Target, an HK97 gp10 family phage protein: MAKLSVSGIDDLMLSLEEIASIPDDVAAAMLDAEAQVVEEYQLGSAATMLKGPYSTGQTALSIRRGKMKKGRDGARMVYVSPTGTNDRGVRNAEVAFINEYGIPKSKGRQARPGRQFIRIANEKAADPAVAEAEKIYDEFLKSKNL

Starting antibody Fv, with each chain numbered sequentially: VH: QVQLQESGPGLVKPSETLSLTCTVSGFSVESSYLHWVRQAPGKGLEWLGVIRSRGFTIYNTPFTSRLTISVDTSKNQFSLKLSSVTAADTAVYYCARERDSTLDHWGQGTLVTVSS VL: EIVLTQSPDFQSVTPKEKVTITCRASQSVEDFLHWYQQKPDQSPKLLIKNADVLESGIPSRFSGSGSGTDFTLTINSLEAEDAATYYCQQTYDSDLTFGQGTKLEIK

The two are predicted to dock like this:
Amino acid sequence: MAKLSVSGIDDLMLSLEEIASIPDDVAAAMLDAEAQVVEEYQLGSAATMLKGPYSTGQTALSIRRGKMKKGRDGARMVYVSPTGTNDRGVRNAEVAFINEYGIPKSKGRQARPGRQFIRIANEKAADPAVAEAEKIYDEFLKSKNL
Amino acid sequence: QVQLQESGPGLVKPSETLSLTCTVSGFSVESSYLHWVRQAPGKGLEWLGVIRSRGFTIYNTPFTSRLTISVDTSKNQFSLKLSSVTAADTAVYYCARERDSTLDHWGQGTLVTVSS
Amino acid sequence: EIVLTQSPDFQSVTPKEKVTITCRASQSVEDFLHWYQQKPDQSPKLLIKNADVLESGIPSRFSGSGSGTDFTLTINSLEAEDAATYYCQQTYDSDLTFGQGTKLEIK
């Protein structure tokens, strides 16, 4: 069955564990449904937790899911990540990285603690995401009278 | 079968509010991202905005002060309101469903003319 | 705003010929670039997702390629029914944008 995994802050990797004979178009639909849920939870988490004098809100709005890809081992996966640049010319992925992990103290700068907004969102999204993928798989089985 | 159908007045006076409804069938408005796109006569496609499943909206920046997209789950409909219209808002308006991060189903479109 | 510029604006083409339409983005959109077809008096129809993934039900004579800023839609053997306007669209930015369109006519 499909599993949620994380591969760095620039993207969240969603993968579908191997299940005998799932066609690629069905797997893509299942992963897209999972990714849509994850995308919504990350947007909501960012919108809530990245408020303040340093946030423009652009990072939350930049979160996008990609197309299904296959890894070296044939695993089918979709990435969810911040995209594009903000009004100040900074990549949204870099803004997300700083807010997720924070900034350590340095000369002339106070430390900023990480907010873990992506980790929190992904934890909350896991069960709903799997539930949406299961709906698509069940519809596929019905179309095959199984 | 997935279907979307736009409805609303075809003529709107300048300075008034353009109001359209998209009635959908074959899916729930709660389960999909739903978009409005318009096309002025003889021109290209212009994205207006999207409403997401939890009620989050994203509006194209030029429209943020004039545009409202909302959903009515009891009627399986979503709607567009565009305030303070001018002749530049004359266009065919489309509603569309998002799947796979793309607009896979579109309504037939409805022409709205802004004229005195 | 990410501007998508298509080339050419207009092309008159003989059936069975290969047609190439390009889309250039003003900044990288990675593979978040999609292609739509719009026949006269019809709604747009999705052709290609994420630069190179053909939508279900679209004839295999259509294909897409590219990443970053330069993208291409190819029709390998033009049919009469392919007379239409073609739009690229990016979903990389929160403000979604379309190209200005490329109109194909049949000679």

All structures and binding outcomes here come from calculation rather than measurement.

## Variant 1

What happens with heavy-chain Arg54Lys and light-chain Asp52Leu?

Predicted affinity decreases sharply from the starting design. Arg54 originally packs against and hydrogen bonds to target Tyr41, while Asp52 forms a salt bridge with target Lys67. Lysine lacks arginine's flat guanidinium group and leucine cannot pair with a charge, so either substitution could hurt. The variant has no reliable structure to separate them.

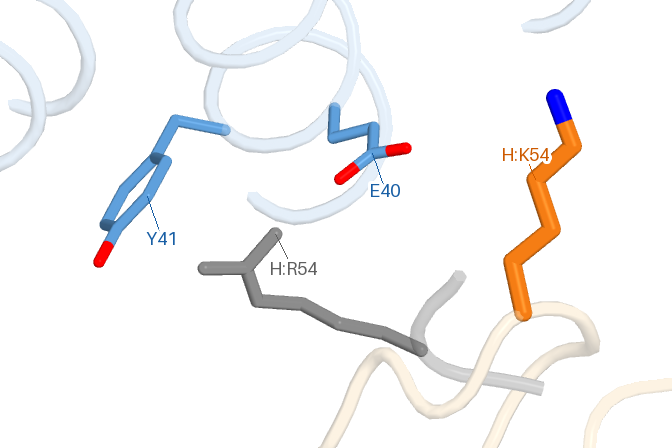
Heavy-chain Arg54Lys near target Glu40 and Tyr41, with the old side chain gray, the new one orange and target residues blue. In every panel, a dashed line is a polar contact in that particular model; only those that persist from model to model count as bonds in the text.

## Variant 2

How do heavy-chain Arg52Ser and Phe56Thr fare?

They are strongly disfavored by the calculation. In the starting design, Arg52 forms a salt bridge with target Glu40 and rests against Leu43, while Phe56 covers target Leu43 and Gly44. The model cannot place the variant confidently, but two small polar residues probably give up both charge pairing and coverage of this helix.

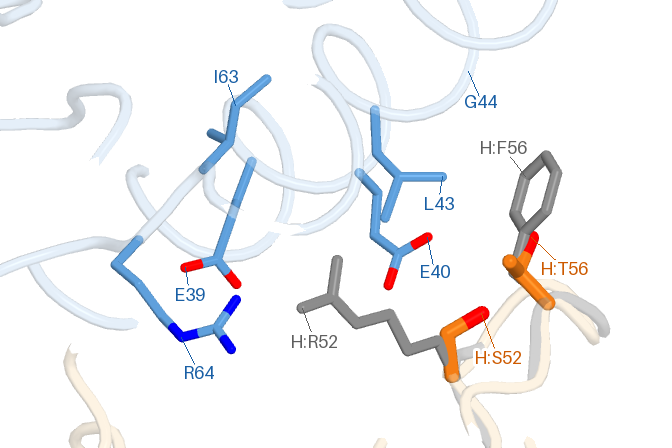
Heavy-chain Arg52Ser and Phe56Thr, overlaid on the earlier pose near target Glu40, Leu43 and Gly44.

## Variant 3

What do heavy-chain Ser31Tyr and Arg99His do?

The variant is much less likely to bind, by the model. Ser31 only grazes target Gln36, and Arg99 hardly reaches target Asp32 and Arg65. These marginal contacts do not explain the loss, and no dependable new pose emerges.

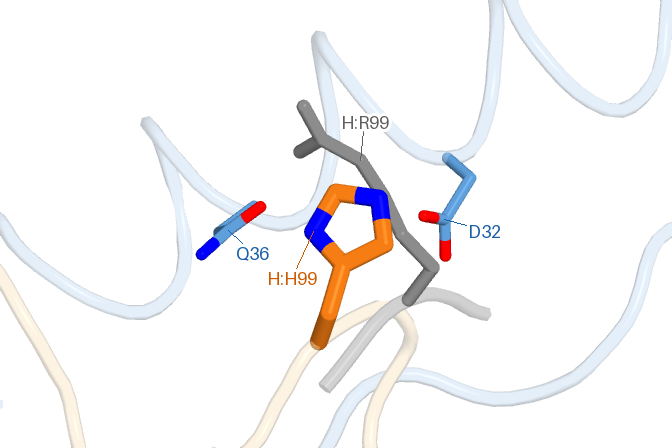
Heavy-chain Arg99His beside target Asp32 and Gln36.

## Variant 4

What follows from heavy-chain Phe56Leu and Arg99Tyr?

Predicted affinity increases, making this the best design so far, and both substitutions carry forward. The binder shifts, and Leu56 meets target Ala47 and Leu61, where phenylalanine lay against Leu43 and Gly44. A branched aliphatic side chain may suit this hydrophobic patch. Tyr99 only brushes target Gln36.

Elsewhere, heavy-chain Asp100 gains a salt bridge to target Arg65, and heavy-chain Tyr33 trades contacts with target Gln36 and Glu39 for packing against Leu61. Neither substitution can be credited alone.

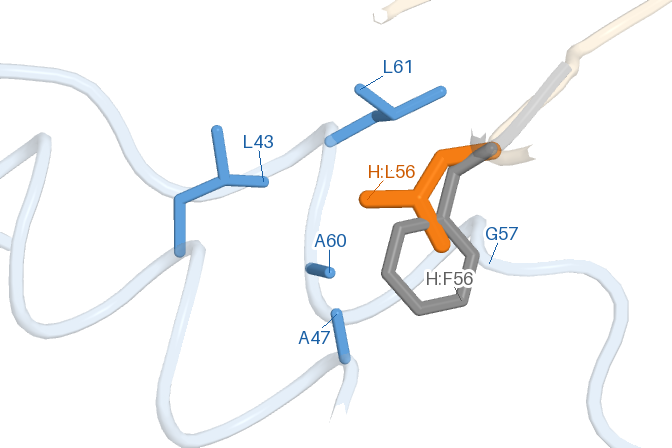
Heavy-chain Phe56Leu near target Leu43, Ala47 and Leu61, with the old binder overlaid on the new pose.

## Variant 5

How does the design respond to light-chain Phe32Glu and Asn50Trp?

It badly underperforms the best design so far in silico. Phe32 ordinarily lies against target Arg64 and Thr83, and Asn50 against target Lys67. Glutamate may forfeit the ring's packing and tryptophan may be too bulky, though there is no trustworthy pose to check either idea.

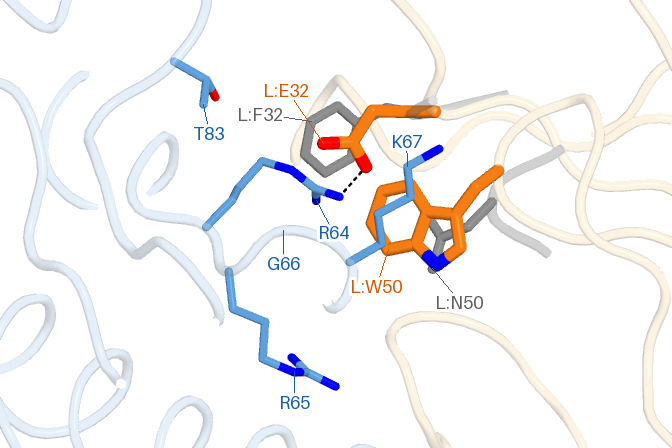
Light-chain Phe32Glu and Asn50Trp near target Arg64, Lys67 and Thr83.

## Variant 6

What is the effect of heavy-chain Glu30Ser and Ile58Ser?

The pair is favored by the calculation, and both serines are kept. Ser58 replaces isoleucine's packing against target Gln58 and Leu61 with a hydrogen bond to that glutamine, whose amide is a natural partner for a hydroxyl. Light-chain Ser94 also gains packing with target Gln58 and a backbone hydrogen bond to target Thr85. Position 30 has no stable contact before or after, although an indirect contribution remains possible.

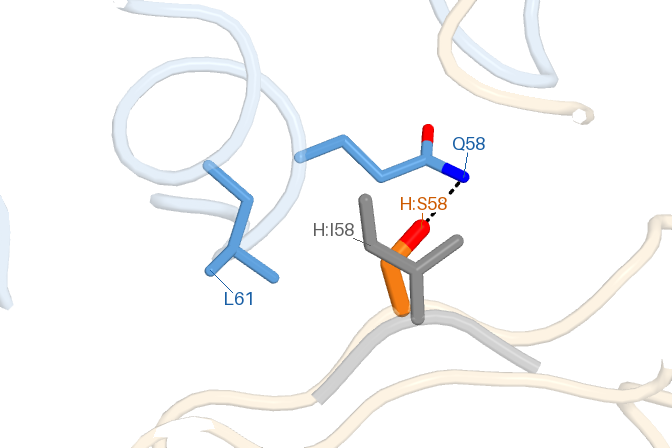
Heavy-chain Ile58Ser beside target Gln58 and Leu61.

## Variant 7

What comes of heavy-chain Val50Ile with light-chain Thr91Gln?

Predicted affinity decreases steeply. Beforehand, Val50 lightly touches target Leu61, and the backbone of Thr91 hydrogen bonds to target Arg64. Both replacements are larger and might crowd the interface, but the variant's placement is too uncertain to tell.

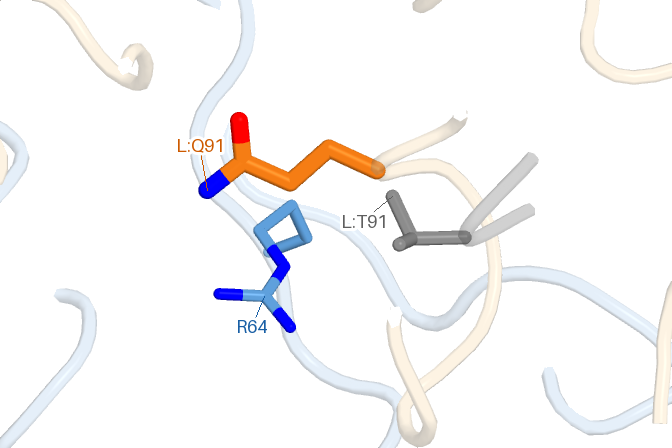
Light-chain Thr91Gln beside target Arg64.

## Variant 8

How do light-chain Asn50His and Asp93Asn compare with the best design so far?

By the model, this variant is more likely to bind, so both substitutions carry forward. His50 loses asparagine's backbone hydrogen bond to target Lys67 but packs against both Gly66 and Lys67, perhaps because a flat ring fits well over glycine. Asn93 keeps aspartate's hydrogen bonds to target Thr85 without the negative charge.

Heavy-chain Tyr99 now packs against and hydrogen bonds to target Gln36, and heavy-chain Asp100 adds packing with target Arg65. Each substitution's share is unknown.

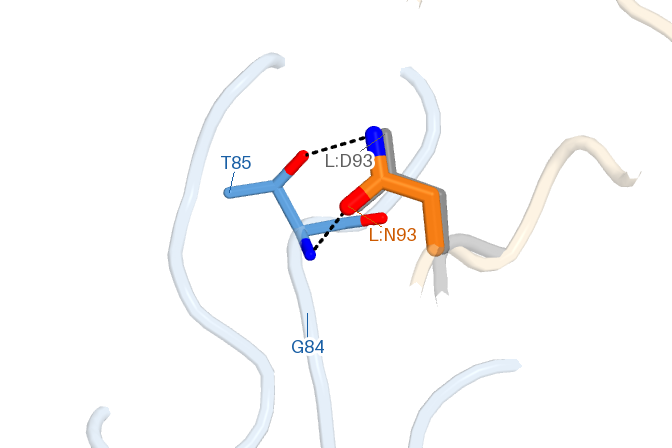
Light-chain Asp93Asn beside target Gly84 and Thr85.

## Variant 9

What changes with heavy-chain Ser101Asn and light-chain Asn93Glu?

The calculation strongly disfavors them. Asn101 hydrogen bonds to the backbone of target Arg65, which serine scarcely reached, but Glu93 loses the hydrogen bonds to target Thr85. Heavy-chain Ser58 and Tyr99 also lose theirs to target Gln58 and Gln36. The new bond apparently cannot offset these losses.

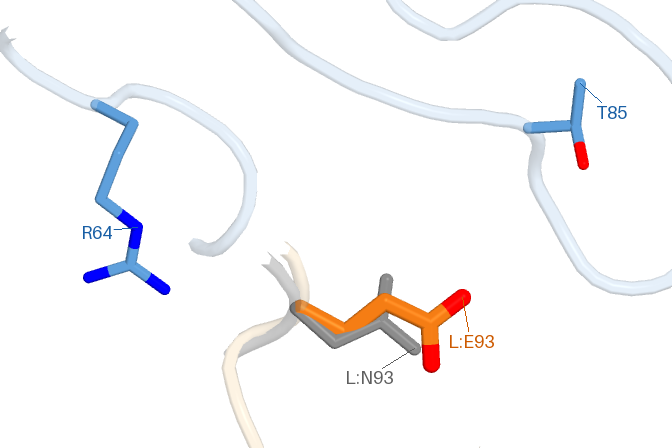
Light-chain Asn93Glu near target Arg64 and Thr85, with the old binder overlaid on the new pose.

## Variant 10

Where do light-chain Tyr92Gln and Ser94Thr lead?

They lead to a large decrease in predicted affinity. In a shifted pose, Gln92 makes a backbone hydrogen bond to target Thr85 but lacks tyrosine's packing and backbone bonds with Thr83 and Gly84. Thr94 bonds to target Gln58, giving up serine's bonds to target Thr85 and Asn92. An aromatic ring and a small serine seem to fit this target loop better.

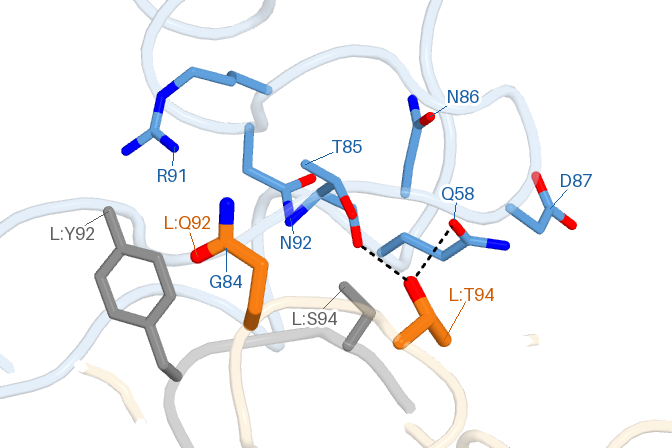
Light-chain Tyr92Gln and Ser94Thr near target Gln58, Gly84, Thr85 and Asn92.

## Variant 11

What about heavy-chain Asp100Glu with light-chain Asn93His?

This variant underperforms in silico. Although Glu100 keeps the charge, it loses the salt bridge to target Arg65 and lies against target Asp32 as the binder shifts. His93 packs against target Gly84 instead of hydrogen bonding to Thr85. The shorter side chains may position their polar groups better.

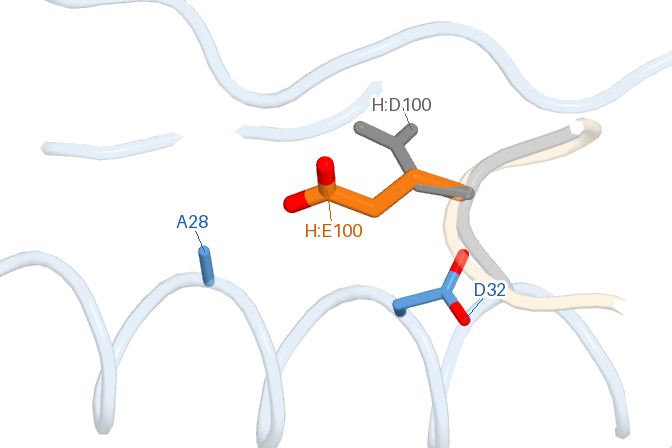
Heavy-chain Asp100Glu near target Ala28 and Asp32, with the old binder overlaid on the new pose.

## Variant 12

How do heavy-chain Leu56Ser and light-chain His50Glu perform?

By the model, binding becomes far less likely. The binder adopts a different pose, with Ser56 hydrogen bonding to target Glu40 and Glu50 forming a salt bridge with target Lys67. These polar contacts probably cannot replace leucine's fit among target Leu43, Ala47, Ala60 and Leu61, together with histidine's contact with target Gly66.

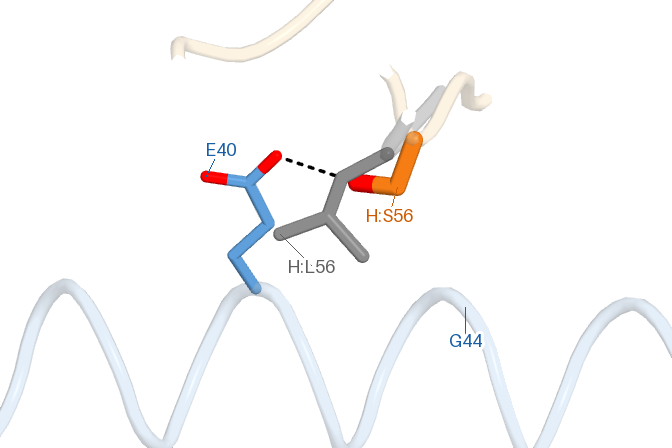
Heavy-chain Leu56Ser near target Glu40 and Gly44, with the old binder overlaid on the new pose.

## Variant 13

What results from heavy-chain Tyr99Asp and Ser101Glu?

The pair is heavily disfavored by the calculation, with no convincing pose. It removes the tyrosine that engages target Gln36 and puts acids on both sides of heavy-chain Asp100. Despite nearby target Arg64 and Arg65, so acidic a loop may be repelled by target Asp32 and Glu39.

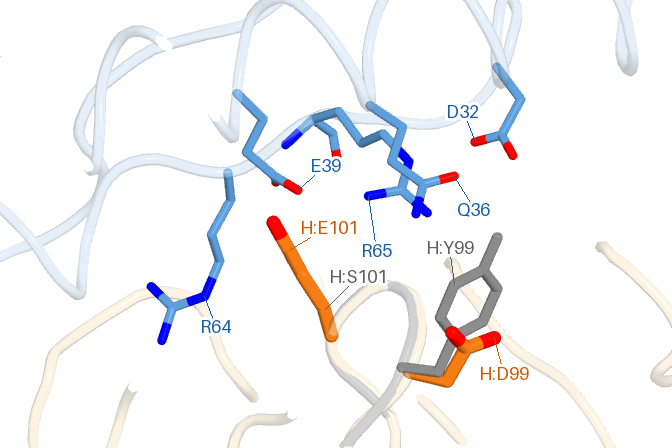
Heavy-chain Tyr99Asp and Ser101Glu, overlaid on the earlier pose near target Asp32, Gln36, Glu39 and Arg65.

## Variant 14

What happens with heavy-chain Asp100Pro and light-chain Asn93Asp?

Predicted affinity decreases. Pro100 packs against target Asp32 and hydrogen bonds through its backbone to Arg65, but cannot form the salt bridge. Asp93 exchanges the bonds to target Thr85 for a backbone bond to Arg64. Since aspartate reaches Thr85 in variant 6, that loss may reflect this variant's shifted pose, which also separates heavy-chain Tyr33 and Leu56 from target Leu61.

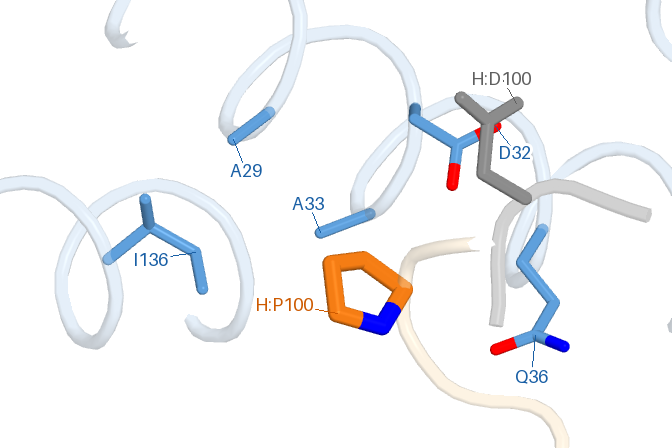
Heavy-chain Asp100Pro near target Asp32 and Gln36, with the old binder overlaid on the new pose.

## What this target wants

Variant 8 is the best overall and far outperforms the start in silico, with moderate confidence in its predicted interface. It carries heavy-chain Glu30Ser, Phe56Leu, Ile58Ser and Arg99Tyr, plus light-chain Asn50His and Asp93Asn.

Its sequence is: VH: QVQLQESGPGLVKPSETLSLTCTVSGFSVSSSYLHWVRQAPGKGLEWLGVIRSRGLTSYNTPFTSRLTISVDTSKNQFSLKLSSVTAADTAVYYCAREYDSTLDHWGQGTLVTVSS VL: EIVLTQSPDFQSVTPKEKVTITCRASQSVEDFLHWYQQKPDQSPKLLIKHADVLESGIPSRFSGSGSGTDFTLTINSLEAEDAATYYCQQTYNSDLTFGQGTKLEIK

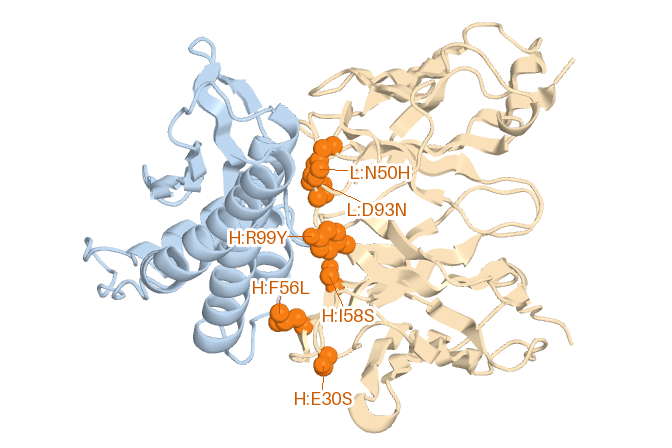
The final complex, with the target pale blue, the binder pale orange and side chains that differ from the start as orange spheres.

Because the substitutions come in pairs, individual preferences are inferences. On the heavy chain, the predictions favor Leu56 and Tyr33 against the hydrophobic patch around target Leu43 and Leu61. Around it, they favor hydrogen bonds from Ser58 and Tyr99 to target Gln58 and Gln36, and salt bridges from Arg52 and Asp100 to target Glu40 and Arg65.

On the light chain, they favor the rings of Phe32, His50 and Tyr92 along target Arg64 to Lys67 and Thr83 to Gly84, with acidic Asp52 facing target Lys67. Compact, polar Asn93 and Ser94 suit the target loop at Thr85.

The predictions argue against small polar residues at heavy-chain 52 and 56, extra acids around heavy-chain 100, and larger side chains at light-chain 91, 93 and 94. They do not reward a new polar contact that costs the surrounding packing and hydrogen bonds.